# Fitting an antibody Fv to a bacterial cold-shock domain

The starting design was an antibody Fv set against the β-sheet face and neighbouring loops of a bacterial CSD (cold-shock domain) protein. The structures and binding effects described here all came from computation, with nothing measured.

Target: MKTGTVKHWNRQRGFGFIRTDQGEEFFAHATCLMLARDFLDVGEAVIFETEPSERGGERAINVELAG

Starting Fv: VH: QVQLPESGPRLVKPSETLSLTCSVSGESISLYQATWTWIRQHPGKGLEWIGNIDVDGMTFYSPSLKTRLTISIDTSKNQFYLRLNSATAADTAVYYCARFEDDVTPGTYKEVEEAVWGQGTTVTVSS VL: DIVMTQSPLSLPVTPGEPASISCRSSQSLLDSNGDTNLDWYLQKPGQSPQLLIYLASNRASGVPDRFSGSGSGTYFTLKISRVEAEDVGVYYCMQSLQRLLTFGQGTKVEIK

Binder residues are marked HC (heavy chain) or LC (light chain), and unmarked residues belong to the target. Numbering runs sequentially along each chain rather than following an antibody scheme.

CDR-H3 lay across the target's H8, F15 and F17 and reached R13 and E25. CDR-H1 and CDR-H2 met the area around F27, H29 and R55, while the light chain touched the loops carrying Q12, D38 and V42.

## The light-chain edge and the aromatic face

Step 1 made the replacements LC S32R+L97V, and the binder appeared to bind much less tightly in the prediction. LC S32, in CDR-L1, had nestled against D41 and V42 and hydrogen-bonded to the V42 backbone. LC L97, in CDR-L3, had only grazed R11 and Q12. No reliable pose emerged for the variant. Arginine may have been too large for the serine's niche, though the two changes were not separated.

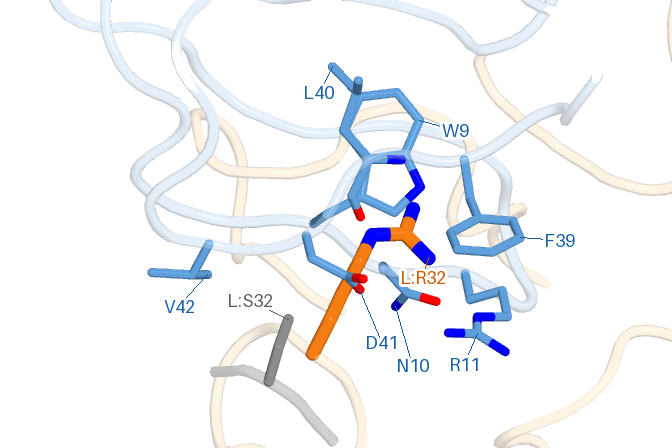
LC S32R near the target's D41 and V42, with the variant laid onto the earlier pose; in the close-ups, old side chains are gray, new ones orange and target residues blue. Here and below, any dashes link polar atoms that lie close in one sampled model; the text counts only contacts that most of the models share.

In step 2, predicted engagement of the target waned with HC Y109H. This CDR-H3 tyrosine had rested on K7, H8, F17 and E25 and hydrogen-bonded to R19 and E25. Histidine merely brushed K7, and contacts around H29 rearranged. The smaller ring probably could not both cover the patch and reach its polar rim.

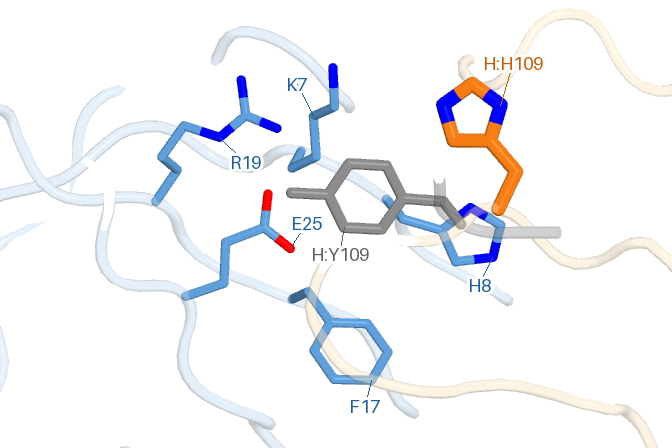
HC Y109H beside the target's K7, H8, F17, R19 and E25.

Step 3's HC Y32V variant was predicted to bind less avidly than the current lead, still the starting design. In CDR-H1, the tyrosine had lain against F27, H29 and R59, with a backbone hydrogen bond to H29. Valine only skimmed R55, and a new bond from HC D54 to H29 apparently did not compensate. A short, branched side chain seemed to lack the reach needed here.

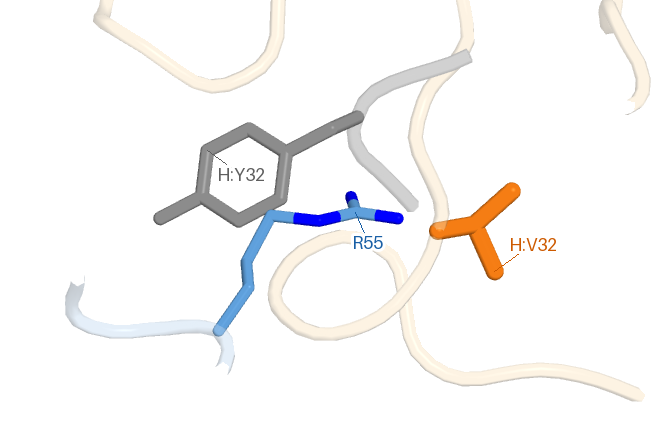
HC Y32V near the target's R55, with the old binder laid onto the new pose.

Judged against the current lead, the modelled hold of step 4's LC R99L variant was far looser. The CDR-L3 arginine had formed a salt bridge with D38, which leucine cannot do, and the variant could not be placed with confidence. That charge pair likely helped anchor the light chain.

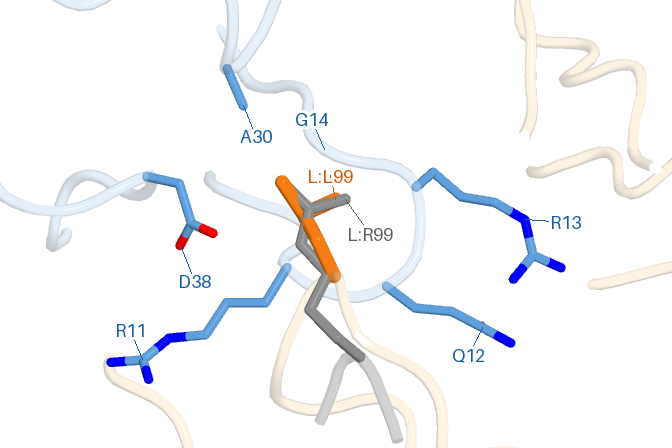
LC R99L with the target's R11, Q12, R13 and D38.

Step 5 combined HC S30H with LC N33Q+L97S, which was predicted to leave the binder much less able to bind. LC N33, in CDR-L1, had leaned on H8 and hydrogen-bonded to both H8 and the W9 backbone. HC S30, in CDR-H1, had no lasting contact, and LC L97 was marginal. With three changes and no trustworthy pose, the cause remained unclear.

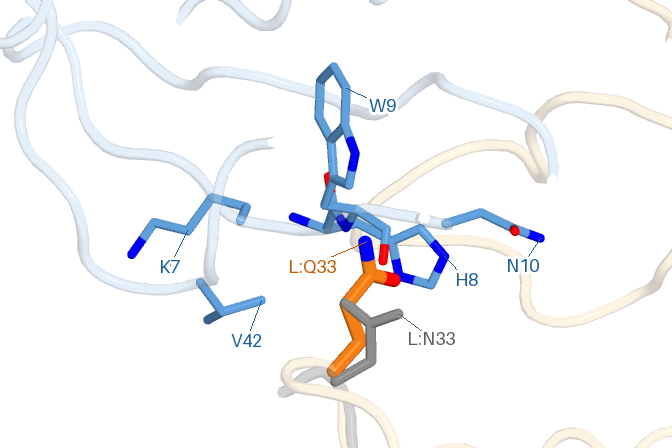
LC N33Q near the target's H8 and W9, with the variant laid onto the earlier pose.

With HC Y109D in step 6, the binder was computed to bind far less tightly. The tyrosine's broad contact gave way to an uncertain pose. Aspartate has no ring to lay on H8 and F17, and its negative charge may have been unwelcome near E25.

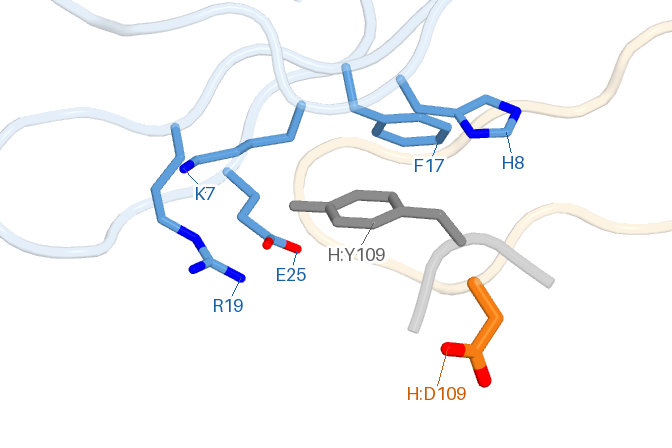
HC Y109D among the target's H8, F17 and E25, with the variant laid onto the earlier pose.

Predicted engagement fell sharply in step 7, with LC L101D. The CDR-L3 leucine had pressed against Q12, and the variant had no dependable pose. Putting a charge in place of a nonpolar contact may have cost both packing and the energy needed to shed water.

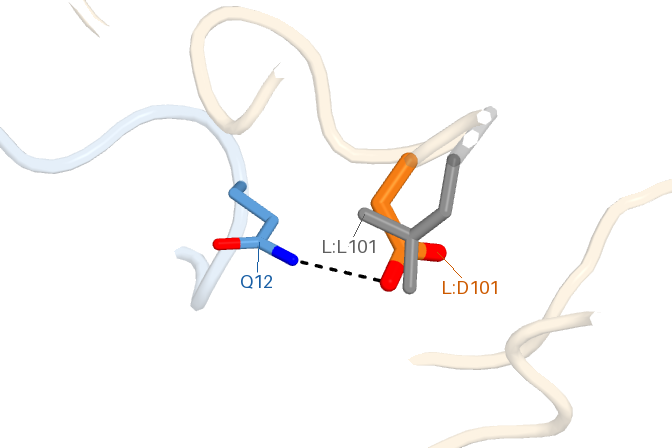
LC L101D next to the target's Q12.

## Around the CDR-H1 loop and the interface rim

Step 8's HC W36Y variant was expected to bind more avidly than the current lead, and took its place. Neither residue at this CDR-H1 position made steady contact with the target. Elsewhere, HC F100 gained a backbone hydrogen bond to R13, while HC Y32 lost its bond to H29. The smaller ring may have let the loops settle differently, but the contacts alone did not explain the gain.

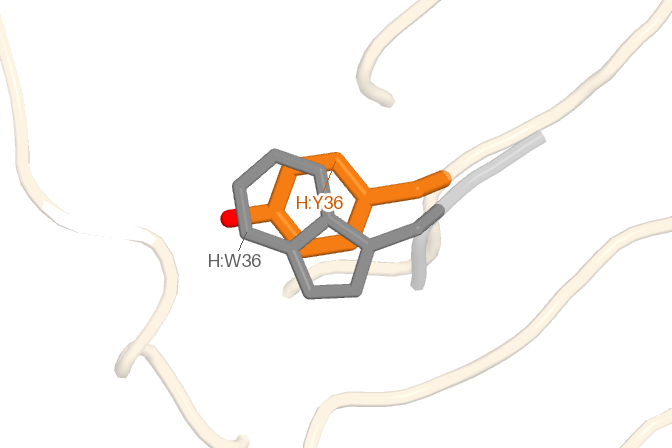
HC W36Y, with no target residue close enough to be drawn.

Step 9 added HC F60H and LC S32N+L97I to that new lead, and the predicted hold was much looser. HC F60, in CDR-H2, had only grazed D38, and LC L97 remained peripheral, whereas LC S32 had gripped the V42 backbone. No convincing pose was found. Disturbing the serine was a plausible cause, but an unproven one.

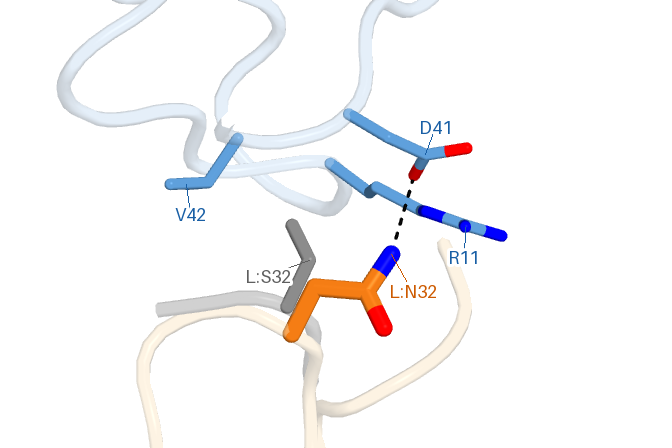
LC S32N beside the target's R11, D41 and V42.

In step 10, HC F60Y with LC R99K was expected to leave the binder far less able to bind. In the current lead, LC R99 paired with D38, lay against Q12 and hydrogen-bonded to its backbone. The variant had no well-defined pose. Lysine kept the charge but lacked arginine's flat, forked head, which may have been needed to serve both partners. The hydroxyl added at HC 60, near D38, could also have contributed.

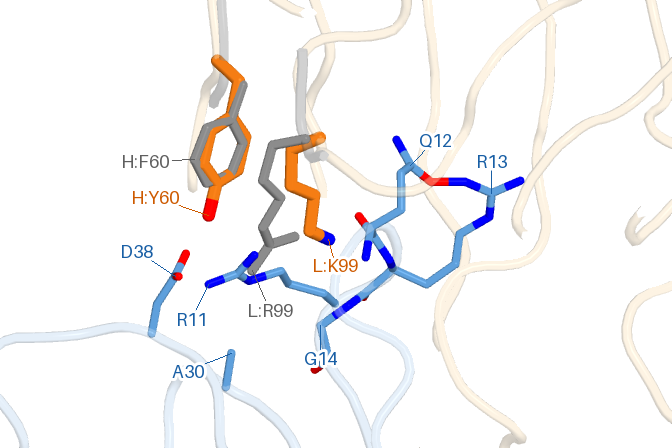
LC R99K and HC F60Y near the target's Q12 and D38, with the variant laid onto the earlier pose.

Step 11 paired HC Q33G with LC S32E, and the modelled binder appeared to bind much less tightly. HC Q33, in CDR-H1, had rested on F15, and LC S32 on D41 and V42. The new complex could not be reliably modelled. Glycine removed a packing side chain and glutamate brought a like charge toward D41, so either could have been responsible.

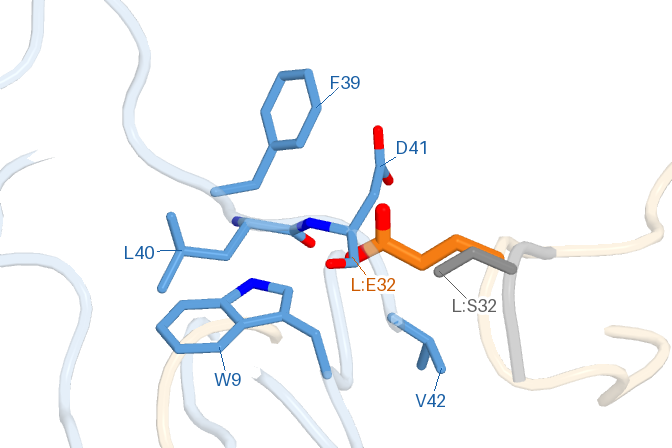
LC S32E near the target's D41 and V42, with the variant laid onto the earlier pose.

## The F27, H29 and R55 patch and the CDR-H3 loop

In step 12, predicted engagement intensified with HC Y32E+D56F+E101A, which became the current lead. HC Y32 had by then been touching only F27. Glutamate kept that contact, lay along R55 and formed salt bridges with R55 and R59, plausibly supplying the reach and charge that valine lacked. In CDR-H2, HC D56F traded a hydrogen bond to H29 for packing against it. HC 101, in CDR-H3, only grazed R13 before and after, while HC F100 stopped packing on R13. No single replacement could be credited.

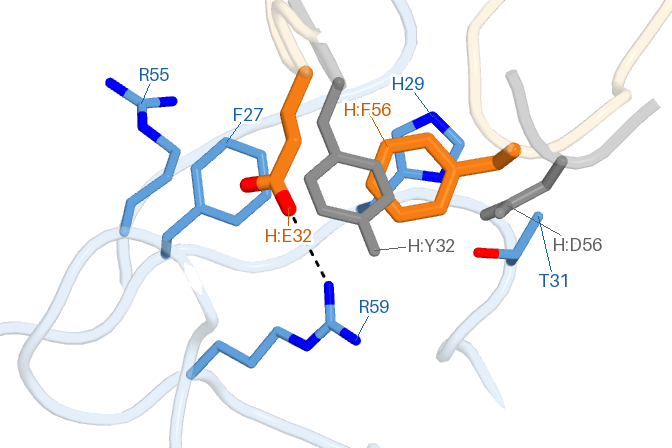
HC Y32E+D56F facing the target's F27, H29, R55 and R59.

Step 13's variant, HC Q33K+Y109W with LC N33Q, was predicted to bind far less avidly than the current lead. HC K33 kept F15 but lost F27. HC W109 covered the same patch as tyrosine, without its hydrogen bonds to E25 and H8. LC Q33 preserved the asparagine's bonds and also touched V42, while LC R99 lost hydrogen bonds to R11 and Q12. Much of the packing survived, so lost polar contacts may have mattered, though they did not clearly account for so large a drop.

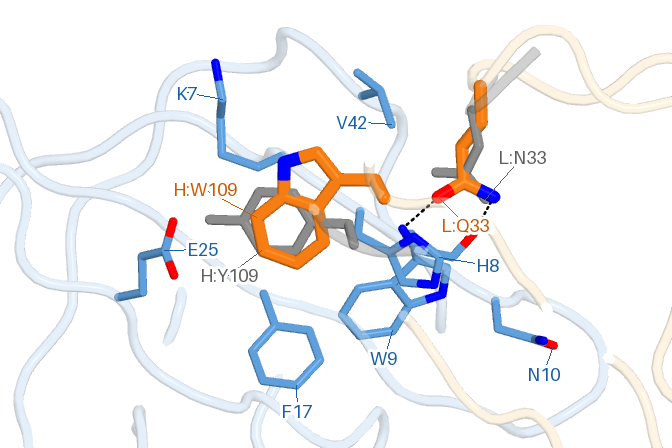
HC Y109W and LC N33Q around the target's H8, W9, F17, E25 and V42.

Against the current lead, the computed hold was looser in step 14, with HC Y109T and LC S32N+S96T. HC T109 made no lasting contact, and other heavy-chain packing on R13 and F15 fell away. LC N32 hydrogen-bonded to D41 but gave up V42, while LC 96, in CDR-L3, still only brushed Q12. The result fitted a need for tyrosine at HC 109 and serine at LC 32 without isolating either.

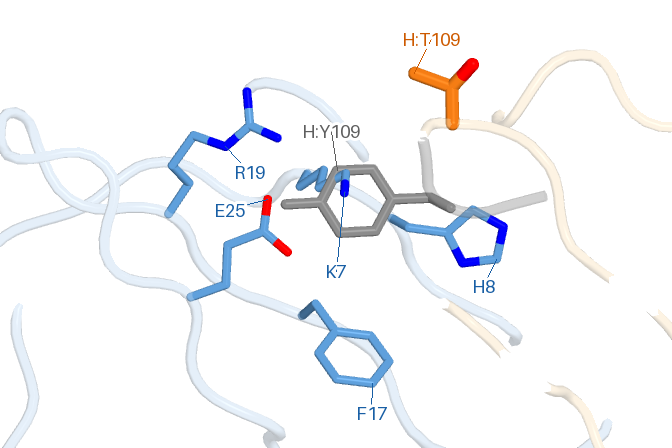
HC Y109T with the target's K7, H8, F17, R19 and E25.

Step 15, HC S30N+T108N, was predicted to leave the binder better able to bind, and both replacements were kept. Neither original residue had steady contact with the target. HC N30 now made a backbone hydrogen bond to R55, while HC N108, in CDR-H3, stayed out of contact. HC Q33 gained a backbone bond to R13, HC F56 reached F27 and HC P106 settled on F17, although CDR-H3 lost contacts with N10 and F15. A shift in how the loops sat seemed a likelier explanation than direct binding by either new side chain.

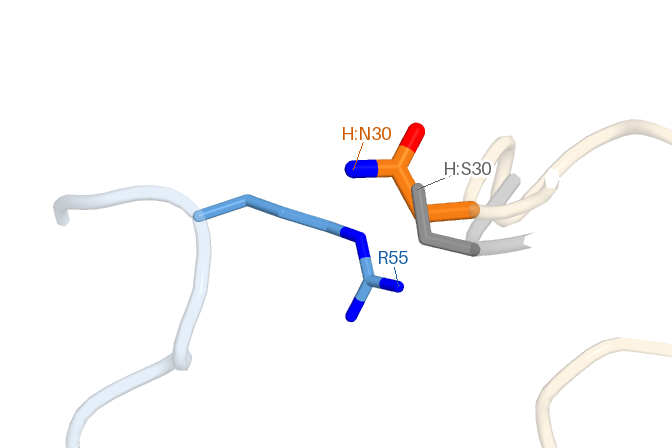
HC S30N next to the target's R55.

## What the target asks of a binder

The best design came from step 15 and carried HC S30N+Y32E+W36Y+D56F+E101A+T108N, with the light chain unchanged. It was predicted to bind far better than the start, with a confidently modelled interface.

Final Fv: VH: QVQLPESGPRLVKPSETLSLTCSVSGESINLEQATYTWIRQHPGKGLEWIGNIDVFGMTFYSPSLKTRLTISIDTSKNQFYLRLNSATAADTAVYYCARFADDVTPGNYKEVEEAVWGQGTTVTVSS VL: DIVMTQSPLSLPVTPGEPASISCRSSQSLLDSNGDTNLDWYLQKPGQSPQLLIYLASNRASGVPDRFSGSGSGTYFTLKISRVEAEDVGVYYCMQSLQRLLTFGQGTKVEIK

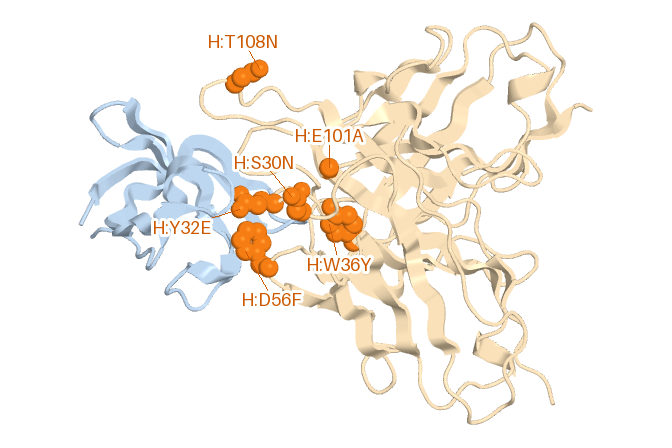
The final complex, with the target pale blue, the binder pale orange and the side chains that differ from the start as orange spheres.

The predictions favored tyrosine at HC 109, with its ring over K7, H8 and F17 and a hydrogen bond to E25. On the light chain, they favored arginine at LC 99 for D38 and Q12, and nonpolar leucine at LC 101. Small, polar LC S32 and LC N33 suited the backbones of V42 and W9, though they were only ever changed alongside other residues.

The best models also set a long acidic side chain at HC 32 against R55 and an aromatic ring at HC 56 against F27 and H29, a pairing tested only as part of a group. HC Q33 covered F15, and the acidic HC D102 and HC E111 paired with R13. Tyrosine was preferred to tryptophan at HC 36, away from direct contact.

The changes to avoid, on these predictions, were shrinking HC 109, putting valine at HC 32, removing the charge at LC 99 and placing an acid at LC 101. Every variant that enlarged LC 32 or LC 33 also fared worse.